# Antibody Fv design against NGG1p interacting factor NIF3

The target was NGG1p interacting factor NIF3 from the Cyanobacteriota/Melainabacteria group, possibly a single domain of the protein.

Target sequence: MTKQRNYKLVVFVPQSHLELVRIALCKAGAGQIGKKYDNCTFMSPGIGTFQPLKGVKPFLGRQGKIERVGEARLETIVPANKIKKIIAAMKKVHPYEEAAYDVYKLENY

Starting Fv: VH: QVQLQQSGAELVRPGTSVKMSCKAAGYFFAAYSMGWIKQRPGHGLEWIGDINAASGKTNYNEKFKVKATLTADTSSVTAYMQLSSLTSEDSAIYYCTRKLFRFNEYWGQGTLVTVSA VL: DIVMTQSPSSLAMSVGQKVTLSCKSSQSLKLPEVDLDALAWYQQKPGQSPKMLVYFASNRHSGVPDRFIGSGSGTDFTLTISSVQAEDLADYFCQQGGKTPSTFGAGTKLELK

In silico complex, binder last:
Amino acid sequence: MTKQRNYKLVVFVPQSHLELVRIALCKAGAGQIGKKYDNCTFMSPGIGTFQPLKGVKPFLGRQGKIERVGEARLETIVPANKIKKIIAAMKKVHPYEEAAYDVYKLENY
Amino acid sequence: QVQLQQSGAELVRPGTSVKMSCKAAGYFFAAYSMGWIKQRPGHGLEWIGDINAASGKTNYNEKFKVKATLTADTSSVTAYMQLSSLTSEDSAIYYCTRKLFRFNEYWGQGTLVTVSA
Amino acid sequence: DIVMTQSPSSLAMSVGQKVTLSCKSSQSLKLPEVDLDALAWYQQKPGQSPKMLVYFASNRHSGVPDRFIGSGSGTDFTLTISSVQAEDLADYFCQQGGKTPSTFGAGTKLELK
Repeated sequence: MTKQRNYKLVVFVPQSHLELVRIALCKAGAGQIGKKYDNCTFMSPGIGTFQPLKGVKPFLGRQGKIERVGEARLETIVPANKIKKIIAAMKKVHPYEEAAYDVYKLENY
Repeated sequence: QVQLQQSGAELVRPGTSVKMSCKAAGYFFAAYSMGWIKQRPGHGLEWIGDINAASGKTNYNEKFKVKATLTADTSSVTAYMQLSSLTSEDSAIYYCTRKLFRFNEYWGQGTLVTVSA
Repeated sequence: DIVMTQSPSSLAMSVGQKVTLSCKSSQSLKLPEVDLDALAWYQQKPGQSPKMLVYFASNRHSGVPDRFIGSGSGTDFTLTISSVQAEDLADYFCQQGGKTPSTFGAGTKLELK
């Protein structure tokens, strides 16, 4: 009997859309722990940084200048067999065309 | 403990301008958009616009695009709305709100504007 | 603009009664990429600013008592107060967030019988 492989999904999202993105992730299957708990997420406020490069017409800030934006780090556990569906659901509701997110493979202990 | 403290009531003459403030506390101001809502007896509630506190980007209801100007100052943790060319139709209570999606999660106590000749 | 129609305009009730408030939109409020409806409910007590009760049609905002139940989808929405308390006397407004400009219903006044 093989254990279900899980990922940690981390999404950076403006607070205005945090609840919408959280709901979309969980409806798609994120945040389930052992069939006993649902909607399991962690959220923390923070400041993201970025620097638009040469040839980019940034929506925010100036080309070549480091920008700072307030956002939330939203993270949750995701079954490996649902990761693509969950990322797609997140992207559909994320306010940015290029959403910042990371996927981490989790060990089973 | 989100708090939105609005400036006091204004009694002003037609044709002038008024600028009201909304000082935020209890949350990371730069991470949110601030909305503005007009409430007038018999006319209900109307969305005026919102401003992203970090970027200064605004979205206006077309009805208010010429009337209202929204600004925000992250260093003073305060959002502002200026109403120009005041008429009796502008007499109302004006609320600032912290946005959740396109909804209004937390509301200030309101600023009463009375336009009188 | 999406027109929001609330009914009844006013309602008198006794403590402990179940109350159902209606909100109808002129267009669907369903968000096309998710199974959520862009509707919120607010309570406004006399002399106070509005307070959010429900968002995305059925999600209770933090600290809102369990007796407040939002339901419905598409164009037809309800706010149910399962057992009305004296402190629930207020105006109730719905708001759509599905299409700009965001618009509100005219409200329902809930009064003590």

The site spanned a helical face (Glu19, Leu20, Ile23, Ala24, Lys27, Lys92, Val93), the loop from Gln15 to His17, and strands carrying Pro45 to Ile47 and Glu67 to Glu71. Numbering is sequential along each chain. Antibody residues are labelled heavy or light, and unlabelled residues belong to the target.

All structures and outcomes here are computed predictions that have not been checked by experiment. Each step made substitutions in the incumbent, the best design so far, and was compared with it.

## Step 1: heavy A31I / light L36Y

Heavy A31I / light L36Y ranked far worse than the starting design. Heavy Ala31 in CDR-H1 had rested on Gly70, and light Leu36 in CDR-L1 on Ile23. The variant could not be placed reliably on the target, perhaps because one of the larger side chains did not fit.

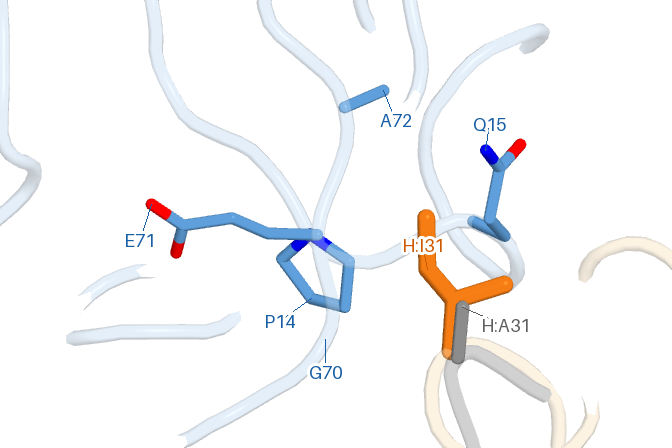
Heavy A31I overlaid on the earlier pose near Gln15 and Gly70, with the old side chain gray, the new one orange and target residues blue. Throughout, dashed lines are the polar contacts of just the one model drawn; the description keeps to bonds found in a majority of the models.

## Step 2: heavy F28H / heavy K57I / light Y55R

This combination was predicted to impair binding severely. Heavy Phe28 had packed on Gly46 and Ile47, heavy Lys57 had grazed Phe59, and light Tyr55, a framework residue, had hydrogen-bonded to Glu19. No dependable pose emerged to show which change mattered.

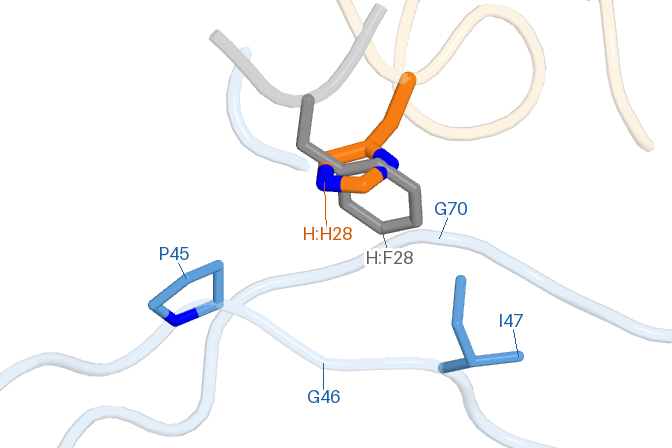
Heavy F28H beside Pro45, Gly46 and Ile47.

## Step 3: heavy F101L / light F56I

With heavy F101L / light F56I, the design ranked far worse. Heavy Phe101 in CDR-H3 had covered His17 and Leu20 and made a backbone-to-backbone hydrogen bond with Ser16. Light Phe56 in CDR-L2 had covered Leu20 and Ile23. The pose became uncertain, suggesting that smaller aliphatic groups could not replace both rings around Leu20.

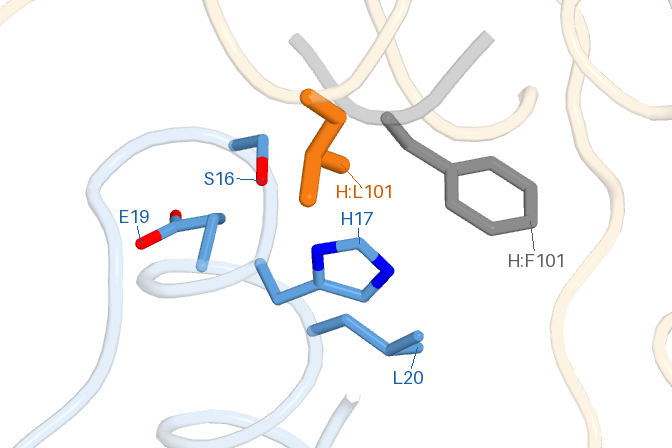
Heavy F101L near Ser16, His17 and Leu20.

## Step 4: heavy F28Y / light N59Y

Heavy F28Y / light N59Y ranked better and became the incumbent. Heavy Tyr28 kept the Gly46 and Ile47 contacts and added Pro45. In CDR-L2, light Tyr59 packed on Ile23, which the asparagine had only brushed. Either ring may have helped by covering more nonpolar surface.

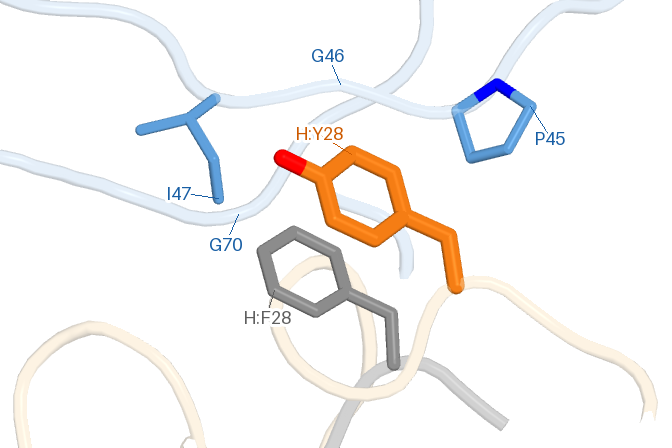
Heavy F28Y with Pro45, Gly46 and Ile47.

## Step 5: heavy K57Y / light L36I

This pair was predicted to improve binding and was carried forward. Heavy Tyr57 in CDR-H2 packed on Leu60, where the lysine had held no stable contact. Light Ile36 reached Leu20, Ala24 and Lys27 as well as Ile23, so its branching may have suited the helix better. Light Leu31 also gained Leu20 and light Asp35 formed a salt bridge with Lys27, although heavy Tyr28 lost Pro45.

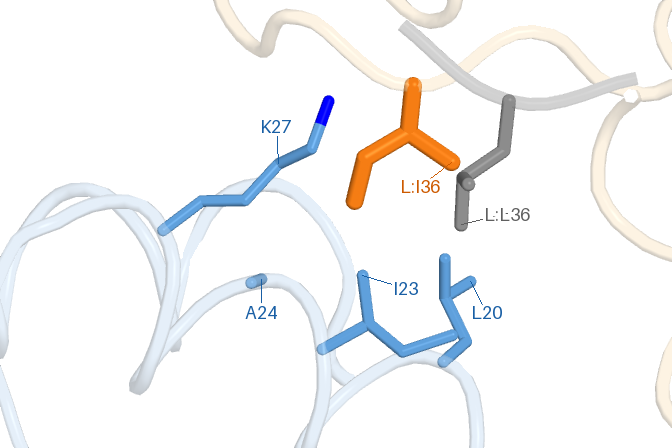
Light L36I against Leu20, Ile23, Ala24 and Lys27.

## Step 6: light E33R / light I36L

The design ranked worse with light E33R / light I36L. Restoring leucine narrowed that residue's packing to Ile23, and the neighbouring light-chain gains from step 5 disappeared. Light Arg33 hydrogen-bonded to the Lys92 backbone but gave up the glutamate's salt bridge, putting like charges together. Either change could explain the decline.

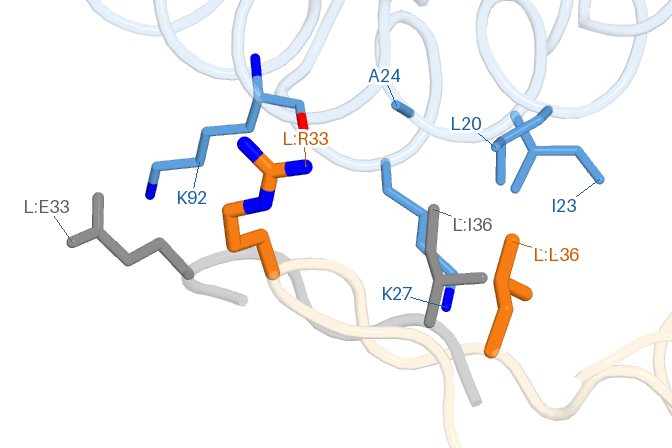
Light I36L and light E33R with Leu20, Ile23, Lys27 and Lys92.

## Step 7: light Y55F / light F56W / light Y59R

These three substitutions ranked far worse. They removed the light Tyr55 hydroxyl, the likely hydrogen-bond donor to Glu19, enlarged the ring lying on Glu19, Leu20 and Ile23, and put a charge where light Tyr59 had covered Ile23. With no trustworthy pose, their effects could not be separated.

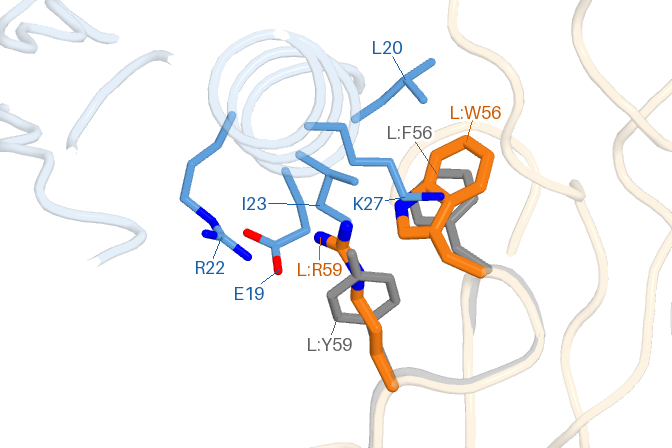
Light Y59R and light F56W overlaid on the earlier pose near Glu19, Leu20 and Ile23.

## Step 8: heavy F101M / light I36A

A large loss of binding was predicted for heavy F101M / light I36A, and the pose was again unresolved. Methionine lacks the flat face that heavy Phe101 had laid on His17 and Leu20. Alanine was probably too short to match the reach of light Ile36 along the helix.

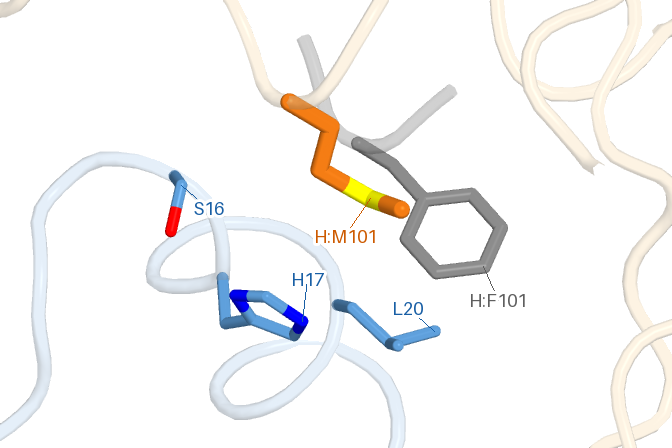
Heavy F101M near Ser16, His17 and Leu20.

## Step 9: heavy F101I / light Y55L

Heavy F101I / light Y55L ranked far below the incumbent. Heavy Ile101 still packed on His17 and Leu20, but the backbone bond to Ser16 was gone. Light Leu55 could not hydrogen-bond to Glu19 and scarcely reached it. Hydrophobic contact alone apparently did not replace these polar anchors.

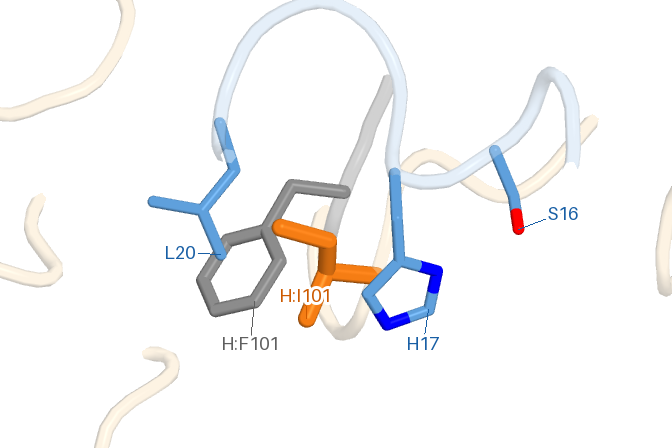
Heavy F101I with Ser16, His17 and Leu20.

## Step 10: heavy Y32E / heavy Y57R / heavy L100A

This set was predicted to impair binding. Heavy Glu32 stayed against Gln15, as the tyrosine had, while heavy Arg57 traded packing on Leu60 for a hydrogen bond to the Phe59 backbone. Heavy Ala100 lost the leucine's marginal touch on Glu19. Replacing two rings with charged groups may have cost more than the new bond returned.

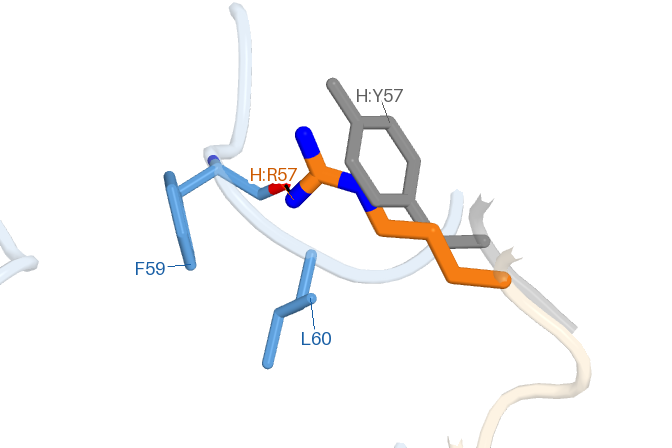
Heavy Y57R beside Phe59 and Leu60.

## Step 11: heavy A31V / heavy N52Q / heavy A54V

The triple substitution ranked better and replaced the incumbent. Heavy Val31 extended from Gly70 to Gln15, Pro45 and Gly46. In CDR-H2, heavy Val54 packed on Ile47, Arg68 and Val69, where alanine had made no lasting contact, while heavy Gln52 only skimmed Gly70. The valines plausibly filled space over the strands, offsetting the loss of the salt bridge from light Asp35 to Lys27.

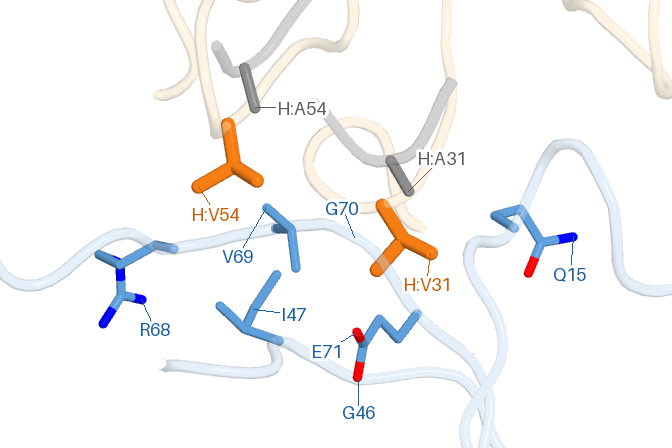
Heavy A31V and heavy A54V among Gln15, Gly46, Ile47, Arg68, Val69 and Gly70.

## Step 12: heavy Y28L / light E33D

Heavy Y28L / light E33D ranked about level with the incumbent and was not adopted. Heavy Leu28 packed on Pro45, as the tyrosine did at this stage, and light Asp33 kept the glutamate's charge and contact with Lys92. Both positions seemed tolerant of smaller side chains.

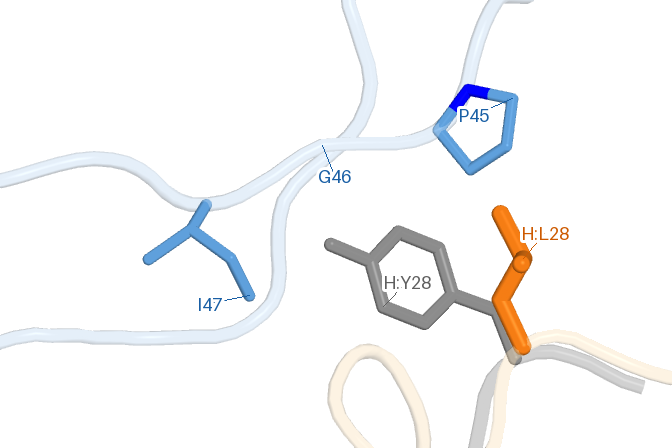
Heavy Y28L near Pro45, Gly46 and Ile47.

## Step 13: heavy L100H / heavy F101T

These CDR-H3 substitutions ranked worse. Heavy His100 packed on Glu19 like the leucine before it, but heavy Thr101 lost both the Ser16 bond and the packing on His17 and Leu20, making it the likelier cause. Heavy Tyr32 also lost a hydrogen bond to Gln15.

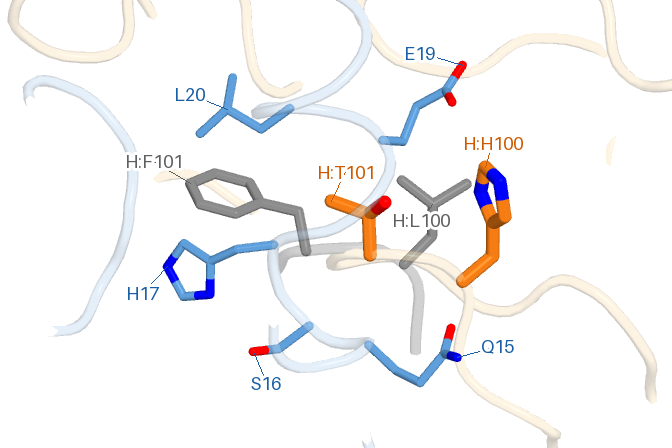
Heavy F101T and heavy L100H with Ser16, His17, Glu19 and Leu20.

## Step 14: heavy L100N / light Y55R

Predicted binding was impaired by heavy L100N / light Y55R. Heavy Asn100 exchanged packing on Glu19 for a hydrogen bond, and light Arg55 replaced the tyrosine's hydrogen bond with a salt bridge. Salt bridges also formed to Lys27 and Lys92. However, heavy Glu105 came close to the like-charged Glu19 and heavy Val31 lost Pro45. These costs, or that of stripping water from polar groups, may have outweighed the gains.

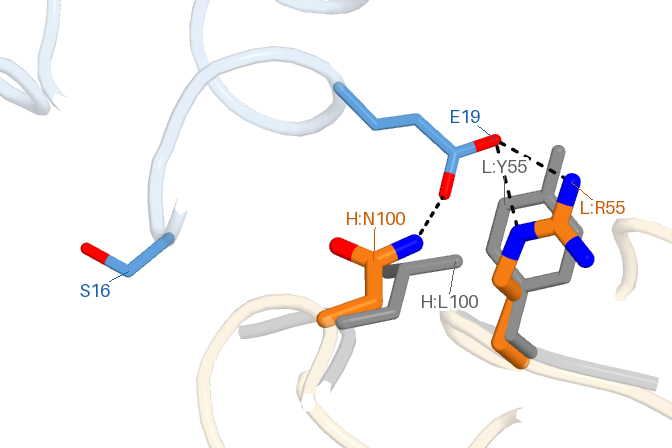
Light Y55R and heavy L100N near Ser16 and Glu19.

## Step 15: heavy S55N / heavy F101Y

Heavy S55N / heavy F101Y ranked better and was kept. Heavy Asn55 in CDR-H2 hydrogen-bonded to the backbone of Arg68, which serine had hardly reached, and heavy Tyr57 gained packing on Glu67. Heavy Tyr101 preserved the phenylalanine's contacts with Ser16, His17 and Leu20. The closer fit along the strand may explain the improvement, which came even though light Ile36 lost Ala24 and Lys27 and heavy Tyr32 lost its bond to Gln15.

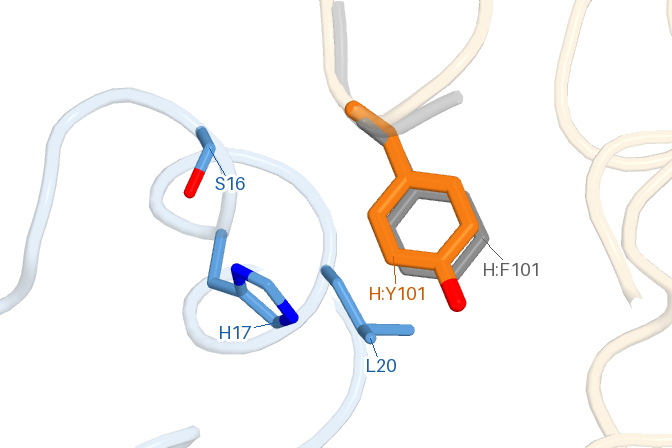
Heavy F101Y against Ser16, His17 and Leu20.

## Step 16: heavy Y28L / light E33D

Repeated on the new incumbent, this pair left the ranking essentially unchanged and was set aside. The Pro45 and Lys92 contacts again survived the smaller side chains.

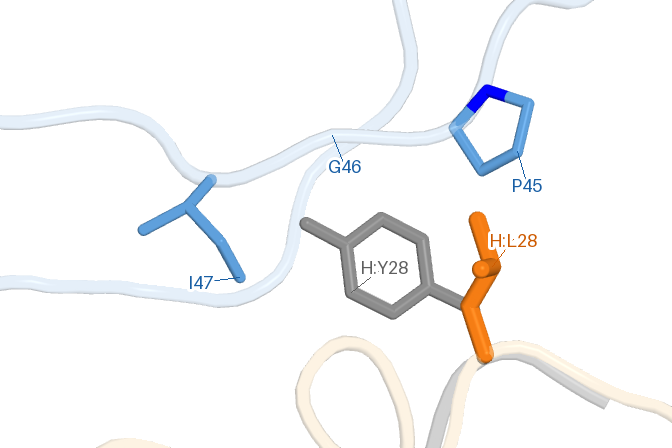
Heavy Y28L beside Pro45, Gly46 and Ile47.

## Step 17: light P32G / light E33D

Light P32G / light E33D made no clear difference to predicted binding, so the incumbent stayed. Neither light Pro32 nor its glycine replacement held a steady target contact, and light Asp33 remained on Lys92. Nearby gains, including the salt bridge from light Asp35 to Lys27, brought no evident benefit.

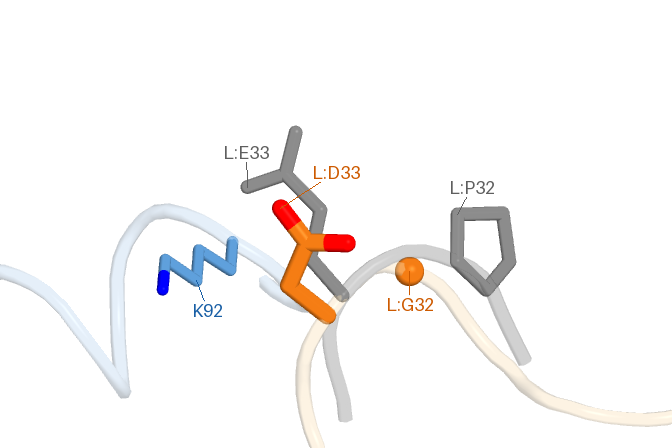
Light E33D and light P32G near Lys92.

## Step 18: heavy Y32M / light Y59G

This pair ranked worse. Heavy Met32 kept the packing on Gln15, but light Gly59 had no side chain to cover Ile23, a plausible source of the decline. Heavy Val31 also lost Pro45, and a new hydrogen bond from heavy Gln52 to the Gly70 backbone did not compensate.

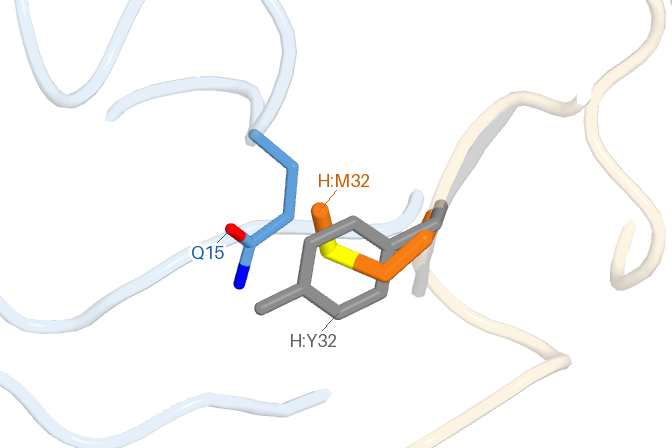
Heavy Y32M next to Gln15.

## The resulting design

The step 15 design was the best overall, ranking far above the start with a confidently modelled interface. It carried heavy F28Y / A31V / N52Q / A54V / S55N / K57Y / F101Y and light L36I / N59Y.

Final Fv: VH: QVQLQQSGAELVRPGTSVKMSCKAAGYYFAVYSMGWIKQRPGHGLEWIGDIQAVNGYTNYNEKFKVKATLTADTSSVTAYMQLSSLTSEDSAIYYCTRKLYRFNEYWGQGTLVTVSA VL: DIVMTQSPSSLAMSVGQKVTLSCKSSQSLKLPEVDIDALAWYQQKPGQSPKMLVYFASYRHSGVPDRFIGSGSGTDFTLTISSVQAEDLADYFCQQGGKTPSTFGAGTKLELK

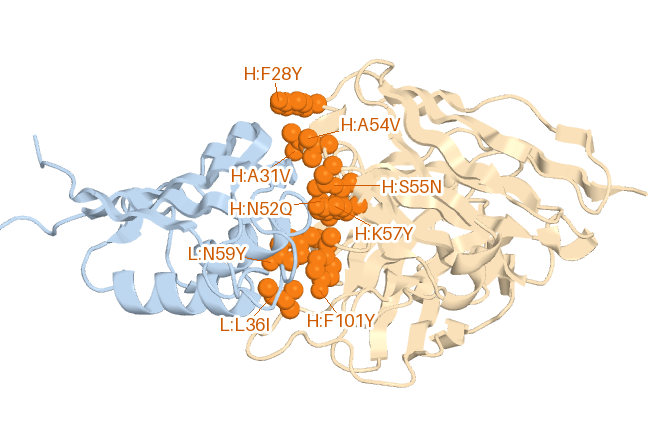
The final complex, with the target pale blue, the binder pale orange and side chains that differ from the start as orange spheres.

## What the target wants from a binder

Substitutions were always made in groups, so preferences at single positions are inferences.

On the helix, the predictions favored hydrophobic cover for Leu20 and Ile23 from light Ile36, light Phe56 and light Tyr59. They favored phenylalanine or tyrosine at heavy 101, packed on His17 and Leu20 with its backbone bonded to Ser16, and light Tyr55 as the hydrogen-bond partner of Glu19.

On the strands, they favored compact valines at heavy 31 and 54, heavy Asn55 bonded to the Arg68 backbone, and heavy Tyr57, which ended up packed against and hydrogen-bonded to Glu67. Heavy Tyr32 lay on Gln15. Heavy 28 tolerated tyrosine or leucine, and light 33 either acidic residue.

The predictions argued against non-aromatic residues at heavy 101, replacing light Tyr55, and removing the packing at light 36 or 59. Extra salt bridges and hydrogen bonds did not by themselves mark a better design, particularly when packing was lost alongside them.